# Notebook: a nanobody against a cyclic nucleotide-binding domain protein

Target, cyclic nucleotide-binding domain-containing protein from *Thalassiosira oceanica* (possibly one domain of it): MVQKRVQKKDADAIYFLGLKHYFGELGLTKDISRVIELFTQAAELGSVKAHHKLGLVYYTGNGVKEDKSRGIHHWQQAAMKGNVESRHILGAAEHDNGNHQLAVQHWMISAKIGEQDSLNCIKELFMEGHATKAQYTEALLGYRDAVEEMKSSQREEAERLGI

Starting nanobody, the binder and first reference, with each chain numbered sequentially: QVQLAETGGGLVQPGGARTLSCAASESVSKISVQGWYRQAPGKPRELVAEIFPHGFLDYGDSLKGRFTISRDNAANTVNLQMNNLAPEDTALYYCNADAKENGKWVHYWGQGTQVTVSS

Predicted structure:
Amino acid sequence: MVQKRVQKKDADAIYFLGLKHYFGELGLTKDISRVIELFTQAAELGSVKAHHKLGLVYYTGNGVKEDKSRGIHHWQQAAMKGNVESRHILGAAEHDNGNHQLAVQHWMISAKIGEQDSLNCIKELFMEGHATKAQYTEALLGYRDAVEEMKSSQREEAERLGI
Amino acid sequence: QVQLAETGGGLVQPGGARTLSCAASESVSKISVQGWYRQAPGKPRELVAEIFPHGFLDYGDSLKGRFTISRDNAANTVNLQMNNLAPEDTALYYCNADAKENGKWVHYWGQGTQVTVSS
């Protein structure tokens, strides 16, 4: 019985329909309003992928009039739901705007979850003089601890399964 | 108008590596998003990787690390390095590009290049 997952499957189905409009598949017209409507509906139903994609669409103006604030808002929604990729890309968006300390704040969060690209970005800012040694050290230690935690969990699961 | 040409497909052994390349007929200044999608038989098309303006990257689930997307501005190509390939990576790989032409967004797809990982 999968009754408890019907709403999530509805969100995924709506998200995939939006993608097909984006791709122009199945004889569907490339209707920008319809794509945005479908992704928005999927996001309202809990689709983190829809929030992430809406962030990219609005921030870059890819298929709509550029609206960076709306794009950032969508990435913030996805990041608050635990999406590591959206957290990383929020850091990239702040860096793109020259907001180095805000970029470090976002990348610190994702680095401490084990996102290596975020750690590397903080390292680059430190080497360029835009982040402090303390900030880079905090990110590195947090990244290391997260990676060690993941290895321990994988080892425990492997031992449970007898491998 | 943008035309996309994929190269690099073919048969590969499990654990092998392969680089796909996508050449665009227009300069990168006219193209905003470029990337790769794939479609295995009987499955929906799925994201492999995309490059957005200013180097923003988006990878498909569980592909980051094994697959690396990069842009070569001098060659006007987008490359997909695929490592440690497995039979489940067998698919038709499509290059995509988004461009704004005459005030409207146009989404372009290549013809696709087949990657087959022997089982």

Every structure and every effect on binding below is computed, a call based on how a structure prediction model scored the interface, and nothing here is measured.

## Trial 1: serine in place of Leu57

Leu57 sits in the binder's CDR2 and has no steady contact with the target. One would expect the serine variant to bind the target much more weakly than the reference, which stays unchanged. The model finds no placement of Ser57 it can trust. Contacts do not explain this; perhaps the smaller, polar side chain supports the loop less well than leucine.

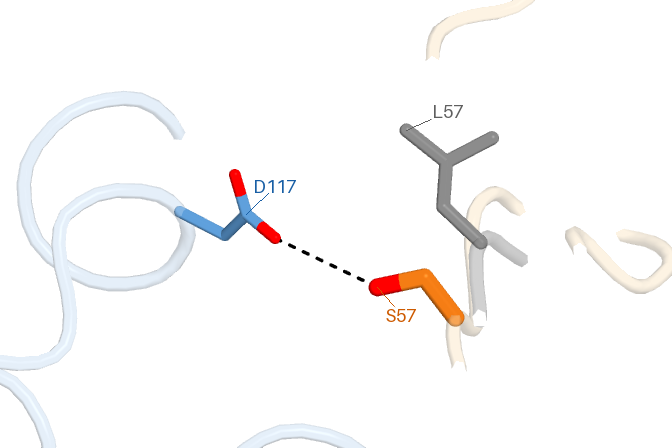
Serine (orange) in place of the binder's Leu57 (gray), with Asp117 of the target in blue. These views use one predicted model apiece and draw its polar contacts as dashes; the text goes by what most predictions agree on, which may be fewer bonds.

## Trial 2: isoleucine in place of Asp98

Asp98, in the binder's CDR3, hydrogen-bonds to Tyr22 and Asn62 of the target and packs against Asn62. Carrying isoleucine here, the binder is predicted to bind far worse than the reference, which is kept. No reliable pose emerges. A likely reason is that isoleucine's side chain has neither the charge nor the hydrogen-bonding ability of aspartate.

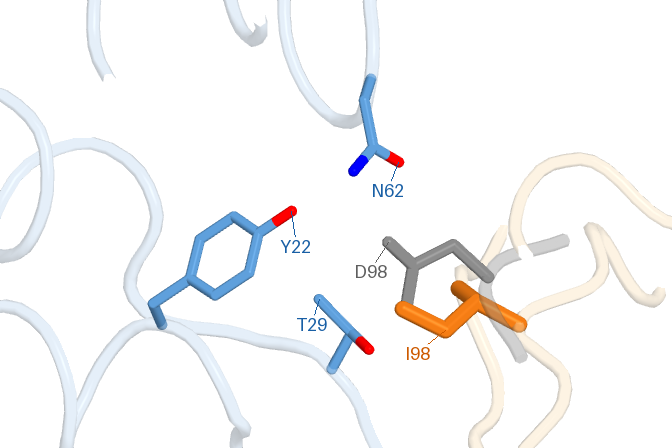
Isoleucine in place of the binder's Asp98, with target residues Tyr22, Thr29 and Asn62.

## Trial 3: isoleucine in place of Phe52

Phe52, in CDR2, packs against Leu56 and Thr60 of the target. Relative to the reference, isoleucine leaves the predicted association about the same, and it is not carried forward. The binder settles in a different pose, where Ile52 packs against the target's Ile89. Both side chains are greasy, which may be why the swap is tolerated, but the shifted pose prevents a like-for-like comparison.

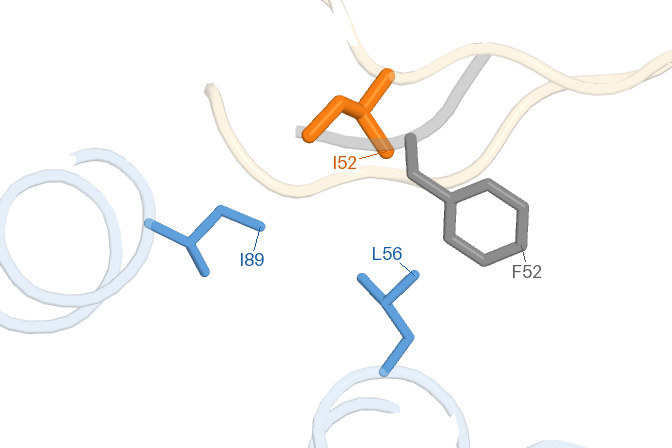
Isoleucine in place of the binder's Phe52, the old binder laid onto the new pose, with target residues Leu56 and Ile89.

## Trial 4: leucine in place of Val106

Val106, in CDR3, makes no steady contact with the target. Predicted change in binding for leucine at this position: an increase. The variant becomes the new reference. Leu106 now packs against the target's Thr29, and the neighboring His107 side chain gains a hydrogen bond to the backbone of Tyr22. Leucine's slightly larger greasy side chain probably helps it reach the surface.

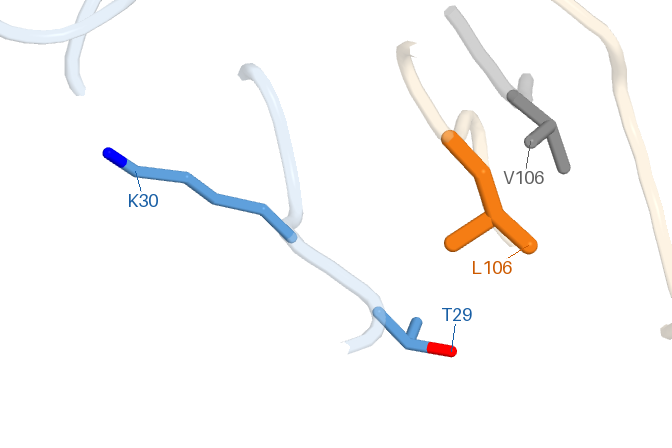
Leucine in place of the binder's Val106, with target residues Thr29 and Lys30.

## Trial 5: serine in place of His107

In the reference, the His107 side chain hydrogen-bonds to the backbone of the target's Tyr22 and packs against Tyr22 and Lys30. The serine variant is predicted to bind much less strongly, so the reference stands. Ser107 keeps its packing on Lys30 and gains a backbone-to-backbone hydrogen bond with Leu28, while the binder's Asp98 gains a salt bridge with Lys30. Against that, Ser32 loses its hydrogen bond to Asn62, and Tyr37 and Asn96 lose contacts with Tyr22. Serine, small and without a ring, seems a poor substitute for histidine.

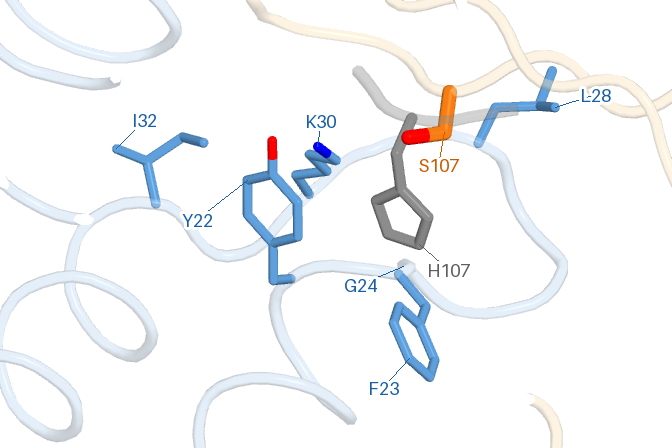
Serine in place of the binder's His107, with target residues Tyr22, Phe23, Gly24, Leu28, Lys30 and Ile32.

## Trial 6: leucine in place of Phe52, methionine in place of Pro53

These CDR2 neighbors touch adjacent parts of one target helix, Phe52 packing on Leu56 and Pro53 on Thr60. One would expect the double variant to bind the target far more weakly than the reference, which is retained. Neither new side chain can be placed with confidence. The contacts give no clear reason, and the trial cannot say which replacement does the harm.

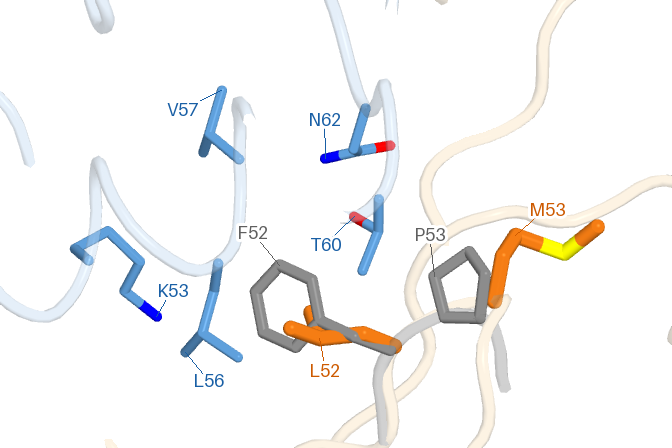
Leucine in place of Phe52 and methionine in place of Pro53, laid onto the earlier design's pose, with target residues Lys53, Leu56, Val57, Thr60 and Asn62.

## Trial 7: tyrosine in place of Phe52

Phe52 again starts from its packing on the target's Leu56. Carrying tyrosine, the binder is predicted to bind about as well as the reference, which does not change. Tyr52 keeps the contact with Leu56, adds packing on Thr60 and Asn62, and hydrogen-bonds to Lys53. Tyrosine retains the aromatic ring and adds a polar group, so it plausibly suits this mixed surface, though the extra contacts bring no clear predicted gain.

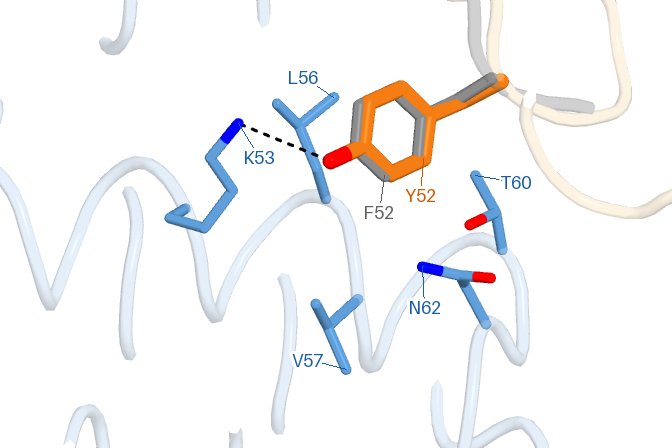
Tyrosine in place of the binder's Phe52, with target residues Lys53, Leu56, Val57, Thr60 and Asn62.

## Trial 8: tyrosine in place of Glu50

Glu50, in CDR2, forms a salt bridge with Lys53 of the target. Relative to the reference, tyrosine greatly weakens the predicted association, and it is dropped. The variant has no dependable pose. Tyrosine carries no negative charge to pair with the lysine, which probably accounts for at least part of the loss.

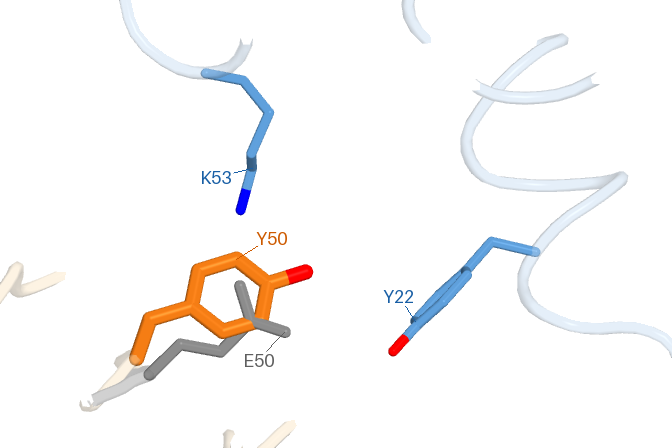
Tyrosine in place of the binder's Glu50, laid onto the earlier design's pose, with target residues Tyr22 and Lys53.

## Trial 9: leucine in place of Asp58

Asp58, also in CDR2, hydrogen-bonds to the target's His52, forms a salt bridge with Lys53 and packs against Leu56. Predicted change in binding for leucine at this position: a large decrease. The reference holds. Leu58 keeps only the packing on Leu56. New CDR3 contacts with Lys30 and Ile32 do not make up for it, and the lost charge and polarity are the likely reason.

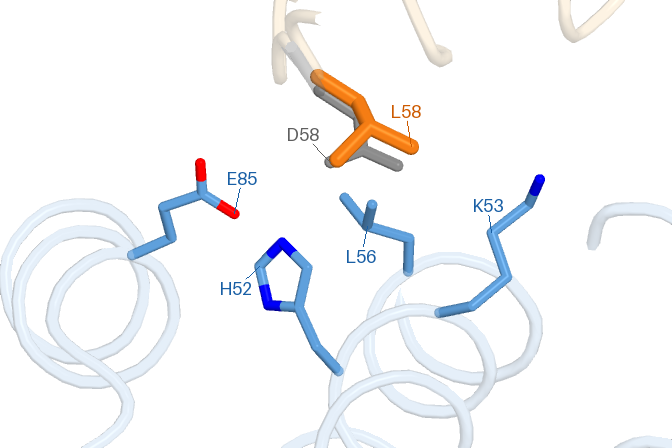
Leucine in place of the binder's Asp58, with target residues His52, Lys53, Leu56 and Glu85.

## Trial 10: methionine in place of Phe52

The residue replaced is once more Phe52, packed on the target's Leu56. The methionine variant is predicted to bind much less strongly, and the reference remains as it was. Met52 has no confident placement. Contacts do not explain why methionine fares so differently from isoleucine, another greasy side chain without a ring.

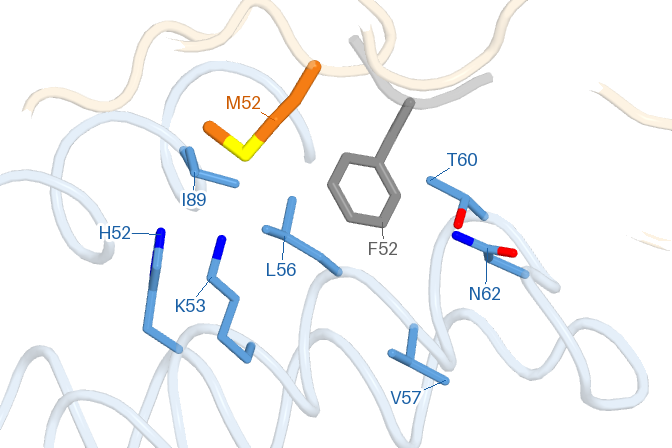
Methionine in place of the binder's Phe52, with target residues His52, Lys53, Leu56, Val57, Thr60, Asn62 and Ile89.

## Trial 11: threonine in place of Asp98

Asp98 hydrogen-bonds to Tyr22 and Asn62 of the target and, in this reference, packs on Tyr22. One would expect the threonine variant to bind the target far more weakly than the reference, which is kept. Again the model commits to no pose. Threonine can hydrogen-bond but is uncharged, so the negative charge may be part of what this position needs.

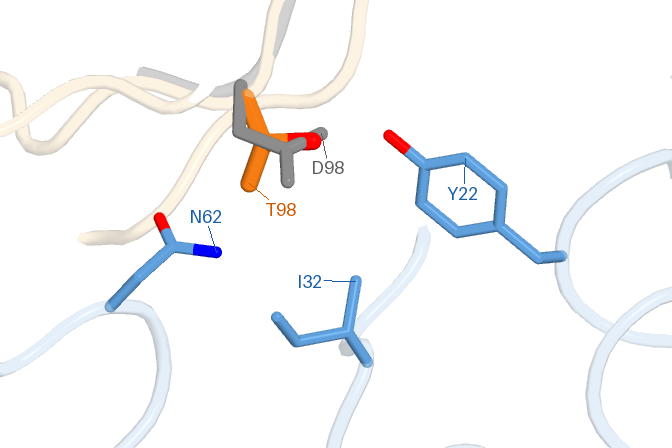
Threonine in place of the binder's Asp98, laid onto the earlier design's pose, with target residues Tyr22, Ile32 and Asn62.

## Trial 12: methionine in place of Pro53, glutamine in place of Asp98

Pro53 packs on the target's Thr60, while Asp98 holds its hydrogen bonds to Tyr22 and Asn62. Carrying both replacements, the binder is predicted to bind far worse than the reference, which goes forward unaltered. Neither new residue is placed reliably. Glutamine is polar but uncharged, which fits the idea that charge matters at position 98, although methionine at 53 may share the blame.

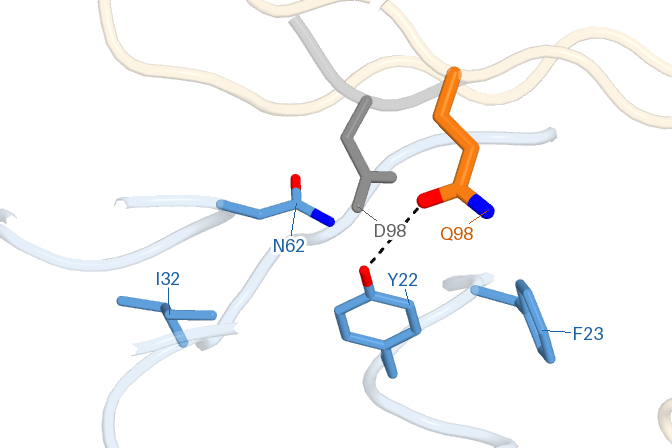
Glutamine in place of the binder's Asp98, with target residues Tyr22, Phe23, Ile32 and Asn62.

## Trial 13: tyrosine in place of Asp58

Asp58 starts with its hydrogen bond to His52, salt bridge with Lys53 and packing on Leu56, all on the target. Relative to the reference, tyrosine greatly weakens the predicted association and is set aside. Tyr58 packs on His52 and Leu56 and hydrogen-bonds to the target's Tyr15, but the salt bridge is gone. Elsewhere, His107 and Trp109 lose contacts with Tyr22. The missing negative charge is again a likely cause.

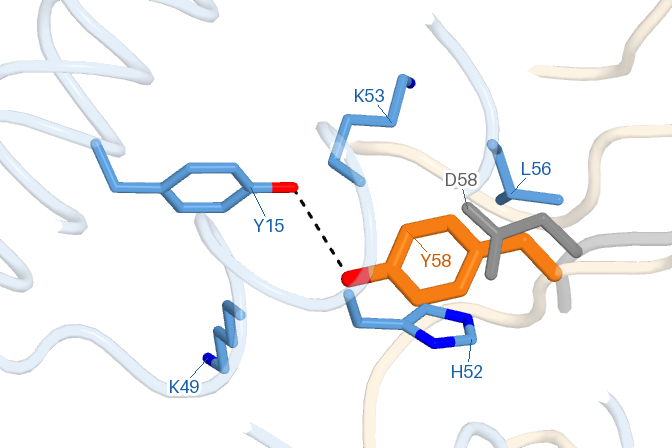
Tyrosine in place of the binder's Asp58, with target residues Tyr15, Lys49, His52, Lys53 and Leu56.

## Trial 14: glutamine in place of Ser32, aspartate in place of His107

Ser32, in CDR1, hydrogen-bonds to the target's Asn62; the His107 side chain bonds to the backbone of Tyr22 and packs on Tyr22 and Lys30. Predicted change in binding for the pair: a large decrease. The reference is unchanged. The binder moves to a different pose, with Gln32 free of steady contacts and Asp107 against Lys133 and Ala134. The original contacts of both residues are lost, and their effects cannot be separated.

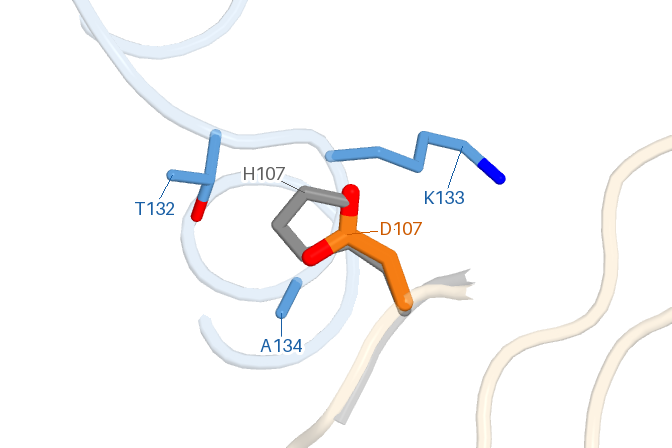
Aspartate in place of the binder's His107, the old binder laid onto the new pose, with target residues Thr132, Lys133 and Ala134.

## Trial 15: tyrosine in place of Phe52, arginine in place of Pro53

Phe52 packs on the target's Leu56, and Pro53 on Thr60. The double variant is predicted to bind more strongly than the reference, and both replacements enter the new one. Tyr52 hydrogen-bonds to Lys53 and packs on Leu56, Thr60 and Asn62; Arg53 makes only slight contact with Thr60. Tyrosine alone left the prediction about level, so the gain appears only with arginine present. Arginine was not tried alone, and its few contacts do not explain the effect.

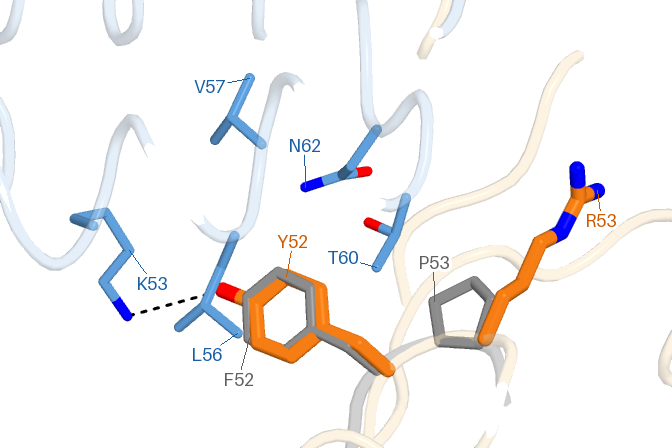
Tyrosine in place of Phe52 and arginine in place of Pro53, with target residues Lys53, Leu56, Val57, Thr60 and Asn62.

## Trial 16: glutamate in place of Trp105

Trp105, in CDR3, shares a backbone-to-backbone hydrogen bond with the target's Ile32 and packs on Ile32 and Gly63. One would expect the glutamate variant to bind the target more tightly than the reference, and it takes over that role. Glu105 keeps all these contacts and adds a hydrogen bond to Asn62, a polar partner that probably favors glutamate over tryptophan.

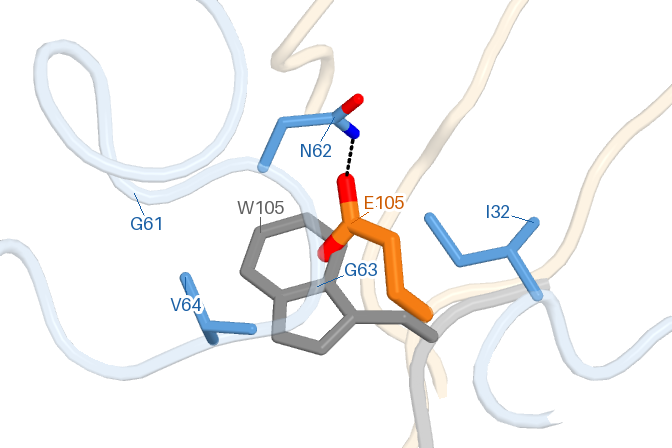
Glutamate in place of the binder's Trp105, with target residues Ile32, Gly61, Asn62, Gly63 and Val64.

## Trial 17: tyrosine in place of Arg53, tryptophan in place of His107

In this reference, the Arg53 side chain hydrogen-bonds to the backbone of the target's Thr60 and Gly61. The His107 side chain bonds to the backbone of Tyr22 and Lys30, and the residue packs on Tyr22, Lys30 and Ile32. Carrying both replacements, the binder is predicted to bind far worse than the reference, which stays. Tyr53 finds no steady contact, and Trp107 packs only on Phe23 and Lys30. Both positions lose hydrogen bonds, a plausible reason, but the trial cannot divide the loss between them.

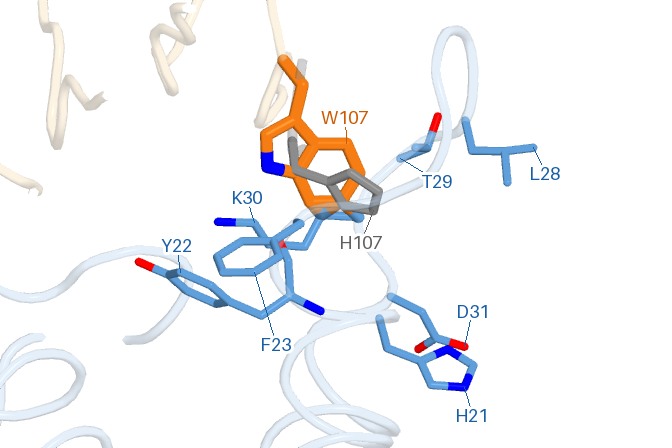
Tryptophan in place of the binder's His107, with target residues His21, Tyr22, Phe23, Leu28, Thr29, Lys30 and Asp31.

## The best design

The reference from trial 16 is the overall best, with Tyr52, Arg53, Glu105 and Leu106 replacing Phe52, Pro53, Trp105 and Val106. Its predicted binding is far better than the starting design's.

Final nanobody: QVQLAETGGGLVQPGGARTLSCAASESVSKISVQGWYRQAPGKPRELVAEIYRHGFLDYGDSLKGRFTISRDNAANTVNLQMNNLAPEDTALYYCNADAKENGKELHYWGQGTQVTVSS

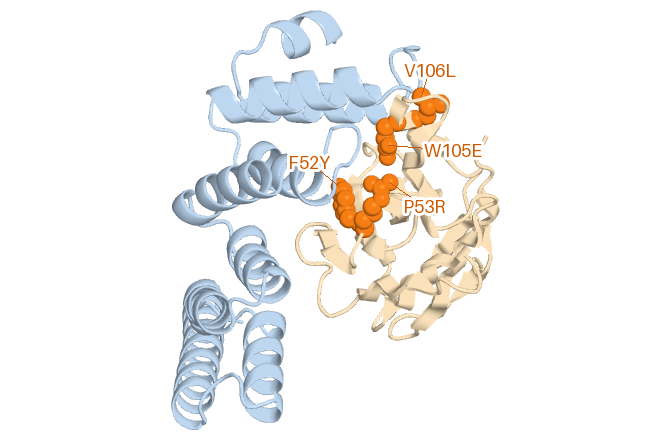
The whole final complex, target in pale blue and binder in pale orange, with the side chains that differ from the start as orange spheres.

## What this target wants from a binder

The predictions favor negative charge at three binder positions. Glu50 and Asp58 face the target's Lys53, and the uncharged replacements tried there are all predicted to be much worse. Asp98 meets Tyr22 and Asn62; isoleucine and threonine are each predicted to be much worse there alone, as is glutamine alongside a second change.

Position 107 favors histidine, which reaches the target's backbone and packs beside Tyr22 and Lys30. Serine alone is predicted to be much worse; aspartate and tryptophan also fare badly, but only in pairs. Leu57 is best left alone, despite touching nothing steadily.

At position 52, an aromatic residue that can also hydrogen-bond is a sound choice. Tyrosine and isoleucine both hold level alone, whereas methionine does not. Arginine at 53 looks useful beside Tyr52, though its own share is unproven. Leucine at 106 and glutamate at 105 are each favored on their own, one adding greasy contact and the other a polar link to Asn62.

Phe56 fills a largely greasy patch formed by the target's Tyr59, Trp75, Ile89, Ala92 and Ala93. It was never varied, so keeping it is a cautious choice, not a tested lesson. Above all, the predictions advise against trading the acidic residues facing Lys53, Tyr22 and Asn62 for neutral ones.